# Designing a minibinder against a NIPSNAP domain-containing protein

The target is a NIPSNAP domain-containing protein from Pseudomonadota.

Target sequence: MTLDHRWLHGAAFAALVLVTTLANATAATPAPEVAEHDDGTRSASIQQLRIYRVHPGNEQAFHDRFRDHALRIMARHGFDVLATWETESEGLTEFAYLLEWPDTETMQARWADFMADEEWAAIKRETGQRHGRFVDGIEDRTLRPTPYSPRSRFLPAD

Starting binder sequence: MSRRELYEYIKRALEELIETASGSILRALEKFLKRLEEDDFYDEPGDIDDLEEYYKFVNFMLNQ

Here is the predicted structure of the unmutated complex.
């Protein structure tokens, strides 16, 4: 009669042992190597920070267009969007997003494909006719990790 | 920069990039220039957003 065991098997283990030192010796330990970040004389990854100043009154329309169209079209062209943010600066809404690229040549090629995308162009034209101006300014920074950055890439290694 | 000046700058920058590009980048830039020339970017309130994005893009490409 009994018998249906709902066992939770907690078997084990393949804990790779990361040794956290017990510091019973004086703290001779500098900060541990979080990651080997000194492959970095030739870092394999770059990041790109984009910041839009959103035109006042079009915040919802901007977010709707980015959420519903820009992200999927960027994905279609191989963009790796790591995160998006909103903030306020001096009473104006700013929208930021961070991209990661394996190299500059790939970044250039994917941006060129995105700029040439006819669906995206048509969406921008239609929404611009409906709502007017979405963006009052754009900042774009190509970022290369420093040798001491805790991370040199955000996407999983292979 | 005026809309007209921005458009002419972007077009000239694309023509310059095309002269030195190859492979898939060249094909994408040619497609972009053709679309830009076929569109009427001067008359719509939203067109300035596109022109500012394109200005950033071509300068990004030229500076790499």

All structures and effects on binding described here are computed predictions, and none has been measured.

## Trial 1: E44->K + M61->F

The binder bearing E44->K + M61->F is predicted to stick to the target far worse than the baseline, which for now is the starting design. The binder's loop residue E44 only grazes target R125 and Q129, while M61, in helix 3, rests against target Q108. The variant cannot be placed reliably on the target. Lysine may be repelled by R125, or a rigid ring may fit poorly where methionine can bend. Both mutations are dropped.

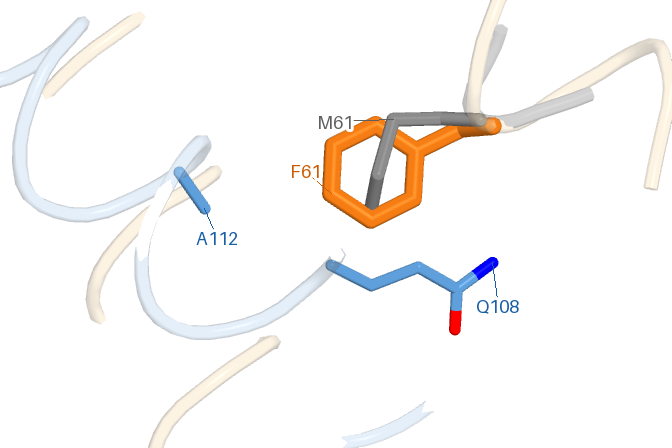
M61->F near target Q108 and A112, overlaid on the baseline pose, with the old side chain gray, the new one orange and target residues blue. Here and below, any dashes link polar atoms that lie close in one sampled model; the text follows the consensus of the predictions, so the two can differ.

## Trial 2: E53->Y

The E53->Y variant's predicted affinity is much lower than the baseline's. From helix 3, binder E53 forms a salt bridge with target R50, hydrogen-bonds to target Y52 and lies against target M115 and I138. Tyrosine leaves no convincing bound arrangement. It removes the negative charge and adds bulk, which probably disrupts this polar site, so E53 stays.

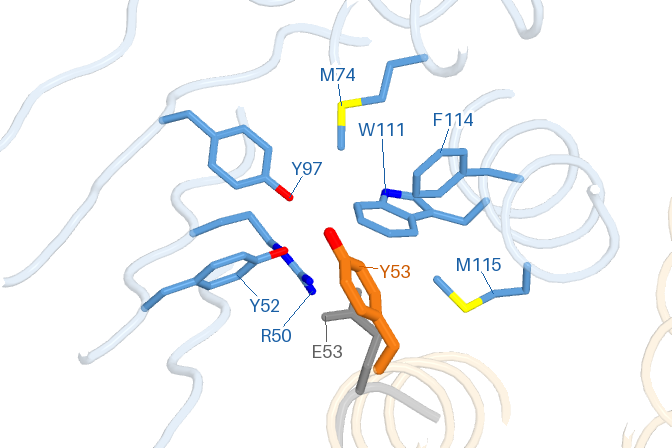
E53->Y overlaid on the baseline pose, among target residues including R50, Y52, W111 and M115.

## Trial 3: F57->K + M61->Q

The computed outcome of F57->K + M61->Q is a greatly destabilized complex. Binder F57, in helix 3, nestles against target W111, A112 and M115, and binder M61 meets target Q108. The variant has no dependable pose. Putting a charged lysine on that hydrophobic patch is the likelier cause, although glutamine may contribute. Neither is kept.

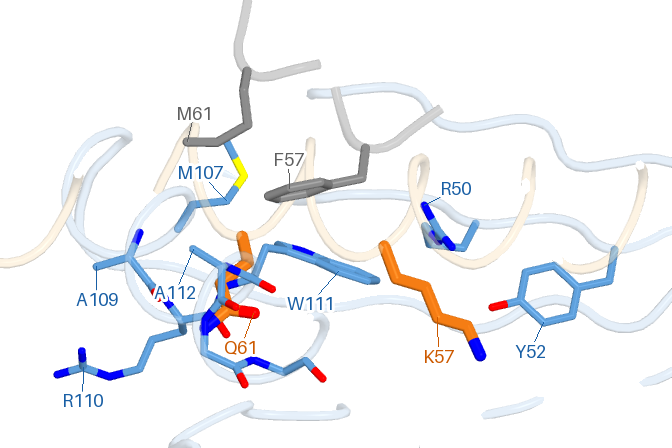
F57->K + M61->Q overlaid on the baseline pose, near target residues including M107, W111 and A112.

## Trial 4: D47->P + D49->N

Here's the takeaway for D47->P + D49->N: predicted binding deteriorates. In helix 3 of the binder, proline leans on target R125 and G128, where D47 only brushed R125. However, binder D49 hydrogen-bonds to the backbone of target F134 and V135, and N49 merely touches those residues. Binder E52 also gives up its salt bridge with target R133 and meets target I138. The lost polar interactions plausibly outweigh the new packing, and the baseline stands.

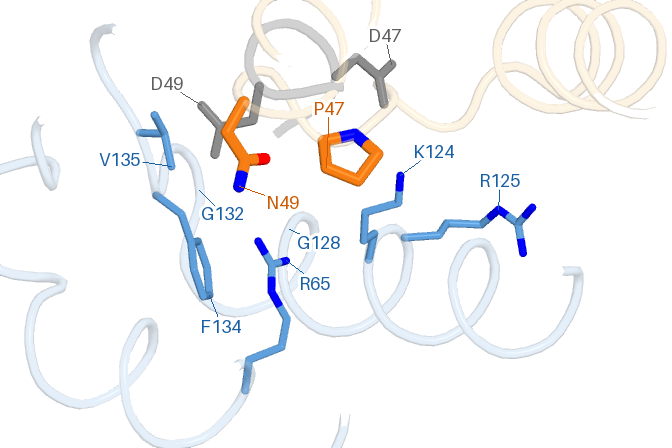
D47->P + D49->N, with target residues including R125, G128, F134 and V135.

## Trial 5: D40->N + E53->D

The binder bearing D40->N + E53->D is expected to hold the target less well than the baseline. The backbone of binder loop residue D40 hydrogen-bonds to target R125, whereas N40 has no lasting contact. Binder D53 keeps the salt bridge to target R50 but loses target Y52 and M115, and the binder repositions. Compared with tyrosine, this suggests that keeping the charge helps and that glutamate's reach matters too, though N40 clouds the comparison. Both are discarded.

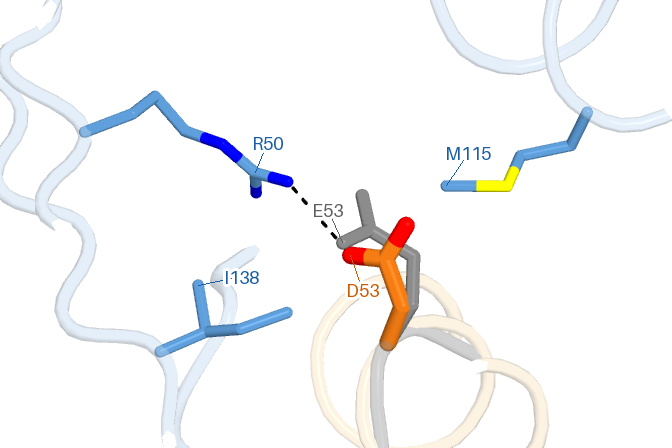
E53->D with target R50, M115 and I138, the old binder overlaid on the new pose.

## Trial 6: R35->A

Modelled affinity for the R35->A variant falls far below the baseline's. Binder R35 reaches from helix 2 to hydrogen-bond with the backbone of target M115 and lie against target A121. Alanine has neither the length nor the side-chain donors to do this, and no reliable complex emerges. R35 appears to steady this version of the interface and is retained.

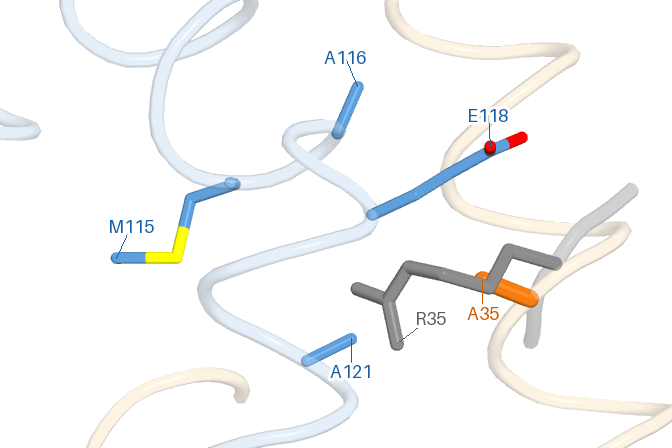
R35->A with target M115, A116, E118 and A121.

## Trial 7: D50->E

D50->E destabilizes the predicted complex. Binder D50, in helix 3, forms a salt bridge with target K124. The longer glutamate pairs with target R125 instead, the binder moves, and binder E53 loses its salt bridge to target R50. Even with charge conserved, extra length seems to pull the interface out of register. D50 stays.

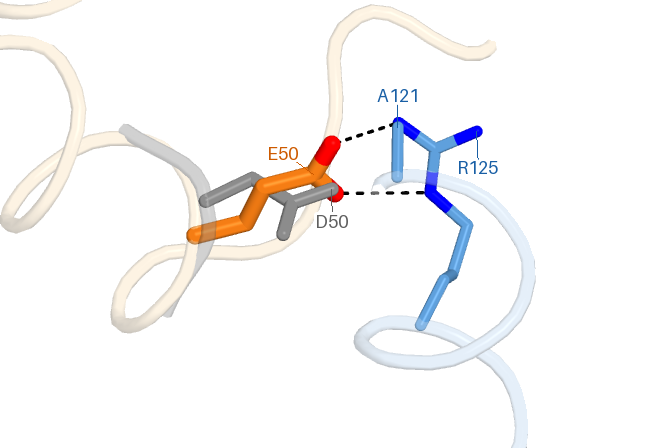
D50->E with target A121 and R125, the old binder overlaid on the new pose.

## Trial 8: F60->I

The takeaway for F60->I is that predicted binding improves. Near the end of helix 3, binder F60 rests on target M107 and Q108. Isoleucine instead contacts target W111 and D140, and its backbone hydrogen-bonds to Q108. As the binder resettles, its R35 gains a hydrogen bond to the backbone of target A116, while its E52 loses the salt bridge to target R133. The smaller, branched side chain may let the helix sit more snugly. This variant becomes the baseline.

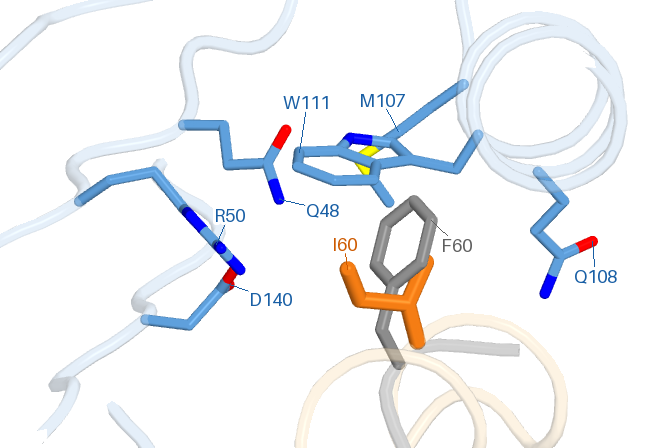
F60->I with target residues including M107, Q108, W111 and D140, the old binder overlaid on the new pose.

## Trial 9: E53->V + N63->P

The binder bearing E53->V + N63->P is predicted to grip the target far more weakly than the baseline. In the current pose, binder E53 forms a salt bridge with target K124 and contacts target M115 and I138. Binder N63 only skims target T104 and Q108. The variant finds no trustworthy placement. Valine cannot pair with a positive charge, and proline may disturb the end of helix 3, so either could be responsible. Neither is carried forward.

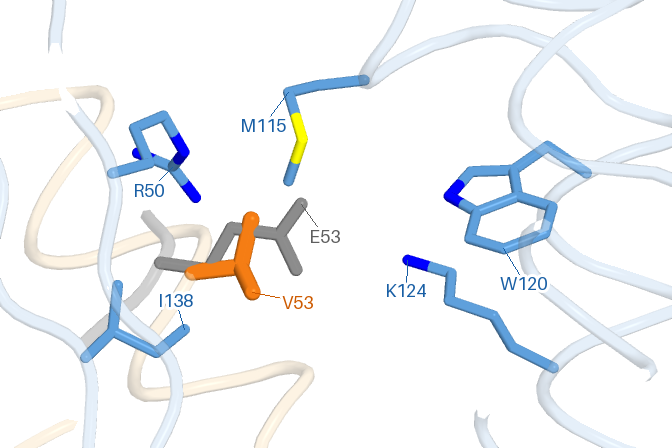
E53->V with target R50, M115, W120, K124 and I138.

## Trial 10: M1->Y + A28->M

Compared with the baseline, the M1->Y + A28->M variant seems to have much lower affinity in the model. Binder M1 is marginal to the interface, and tyrosine there makes no persistent contact. In helix 2, binder A28 sits against target A112, and methionine extends to A116 as well. The binder is displaced, however, with its K31 leaving target A116 and its E53 leaving target I138. A larger residue at 28 may wedge the helices apart. Both mutations are rejected.

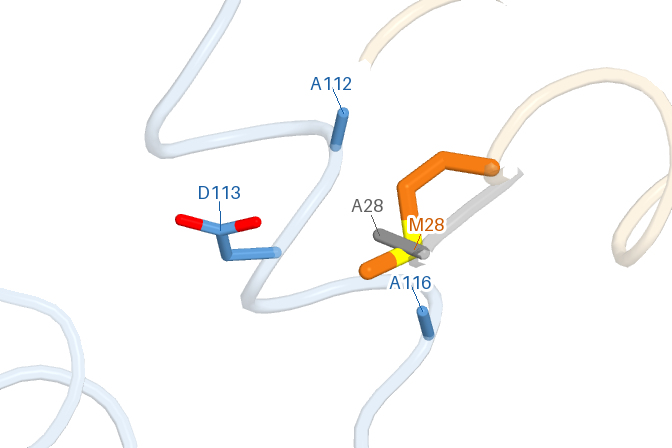
A28->M with target A112, D113 and A116.

## Trial 11: F57->V + I60->A

The predicted outcome of F57->V + I60->A is a severely destabilized complex. Binder F57 covers target W111, A112 and M115, and binder I60 also touches W111. With both shortened, no credible pose remains. The replacements are still nonpolar, so this patch probably needs enough volume as well as hydrophobicity. The baseline is unchanged.

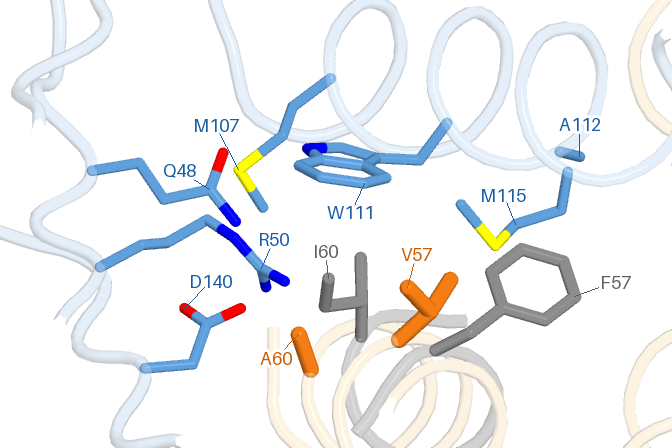
F57->V + I60->A with target residues including W111, A112, M115 and D140.

## Trial 12: R3->N + I60->A

For R3->N + I60->A, predicted binding deteriorates. Binder R3, in helix 1, has no regular partner, and asparagine only grazes target M1. Binder A60 keeps the backbone hydrogen bond to target Q108 but loses W111 and D140, and the binder moves. Lost packing at 60 is the natural suspect. The drop is milder than in trial 11, suggesting that F57->V added to the damage there. Both mutations are set aside.

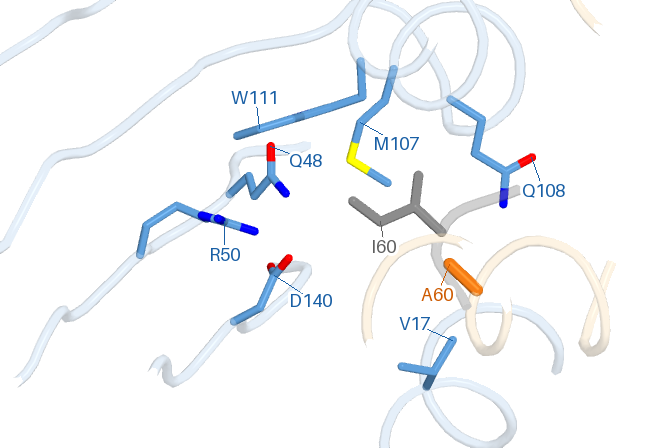
I60->A with target residues including Q108, W111 and D140.

## Trial 13: L6->N + Y54->F

The binder bearing L6->N + Y54->F is computed to stick far less well than the baseline. Neither residue at binder position 6, in helix 1, engages the target, and phenylalanine at 54, in helix 3, touches target M115 just as tyrosine does. The binder changes position, but these contacts do not explain the drop. A polar residue at 6 might weaken the binder's own fold, or the tyrosine hydroxyl might matter. Neither mutation is kept.

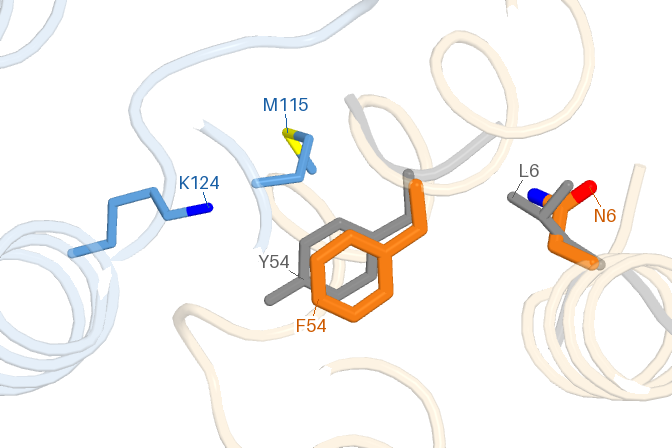
L6->N + Y54->F with target M115 and K124, the old binder overlaid on the new pose.

## Trial 14: E44->N + M61->L

The E44->N + M61->L variant's predicted affinity is higher than the baseline's. Binder E44 has no stable partner in this baseline, while N44 lies against target R125 and hydrogen-bonds to its backbone. Binder L61 keeps contact with target Q108 but gives up methionine's backbone hydrogen bond there and its contact with A112. In the adjusted pose, binder K31 hydrogen-bonds to the backbone of target A116, while binder R35 loses its bonds to the M115 and A116 backbone. The new loop attachment may help, but the mutations cannot be credited separately. Both join the baseline.

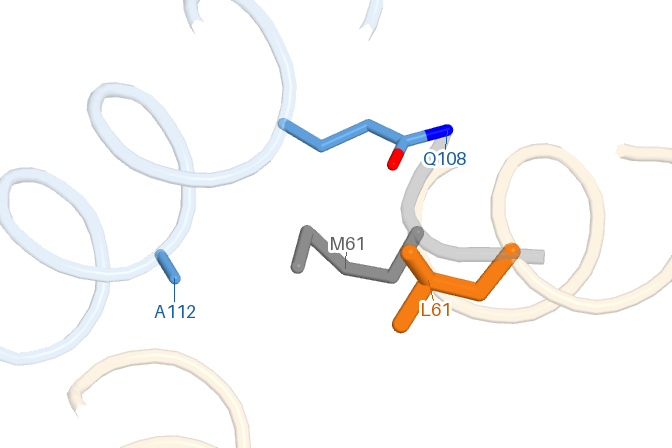
M61->L with target Q108 and A112.

## Trial 15: I48->E

In the model, I48->E strongly destabilizes the complex. Binder I48, in helix 3, lies against target R133, and glutamate turns this contact into a salt bridge. Yet the binder shifts, and its K31 loses both the hydrogen bond to target A116 and a salt bridge with target E118. An exposed salt bridge can be worth little, and arginine's long side chain also offers surface for nonpolar packing, which may be more useful here. I48 stays.

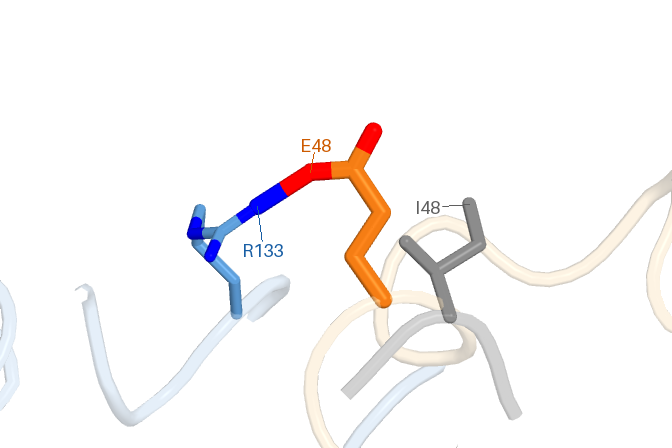
I48->E with target R133.

## Trial 16: I10->V + G46->A

Here's the takeaway for I10->V + G46->A: expected binding improves. Binder position 10, in helix 1, has no consistent target contact before or after. Early in helix 3, binder G46 only brushes target K124 and G128, whereas alanine settles against K124. Some packing elsewhere is lost, including binder I60 against target Q108. Alanine may help by filling a small gap and by favoring a helix more than glycine does, though V10 could also contribute. Both enter the baseline.

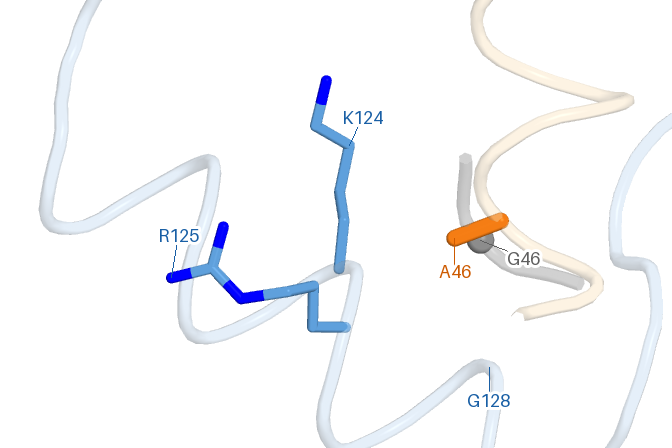
G46->A with target K124, R125 and G128.

## Trial 17: Y42->T + Y54->A

The binder bearing Y42->T + Y54->A is predicted to hold the target far less well than the baseline. Binder loop position 42 has no sustained target contact with either residue. Binder Y54 rests on target M115, which alanine scarcely reaches, and binder K31 loses its hydrogen bond to target A116. Losing the ring over M115 is a plausible cause, but Y42 might also support the binder's fold. Both are dropped.

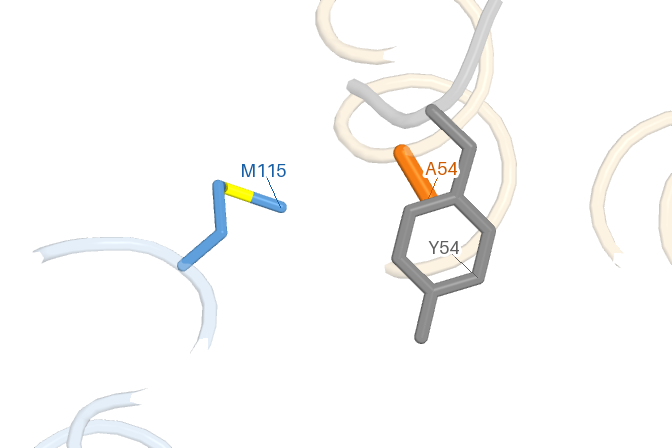
Y54->A with target M115.

## The final design

The best design comes from trial 16 and carries I10->V + E44->N + G46->A + F60->I + M61->L. It is predicted to bind far better than the starting design, with a confidently modelled interface.

Final binder sequence: MSRRELYEYVKRALEELIETASGSILRALEKFLKRLEEDDFYDNPADIDDLEEYYKFVNILLNQ

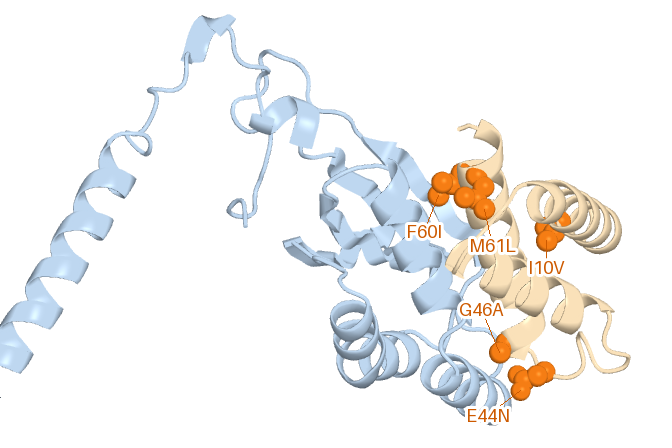
The final complex, with the target pale blue, the binder pale orange and side chains that differ from the start shown as orange spheres.

## What this target wants from a binder

The predictions favor hydrophobic cover for the target helix bearing Q108, W111, A112 and M115. Binder F32, Y54 and F57 supply aromatic rings, with L61 beside target Q108 and a small A28 facing target A112. At binder position 60, isoleucine is preferred to phenylalanine, and alanine appears too small.

They also favor acidic side chains of the right length. Binder E53 pairs with target R50 and hydrogen-bonds to target Y52, binder D50 pairs with target K124, and binder D49 engages target R133 and the F134 backbone. Around these, binder N44 and K56 hydrogen-bond to the target backbone at R125 and I138, and binder K31 links to target A116 and E118. Binder A46 and I48 provide nonpolar surfaces against target K124 and R133.

The predictions argue against removing the charge at binder position 53, lengthening D50 or making I48 acidic. Shrinking Y54 or F57, charging position 57 and enlarging A28 also look risky, although each came with a second mutation. Trimming R35 was costly in the starting pose, even though its contacts later faded. On this target, a new contact is worth having only if the rest of the interface stays well seated.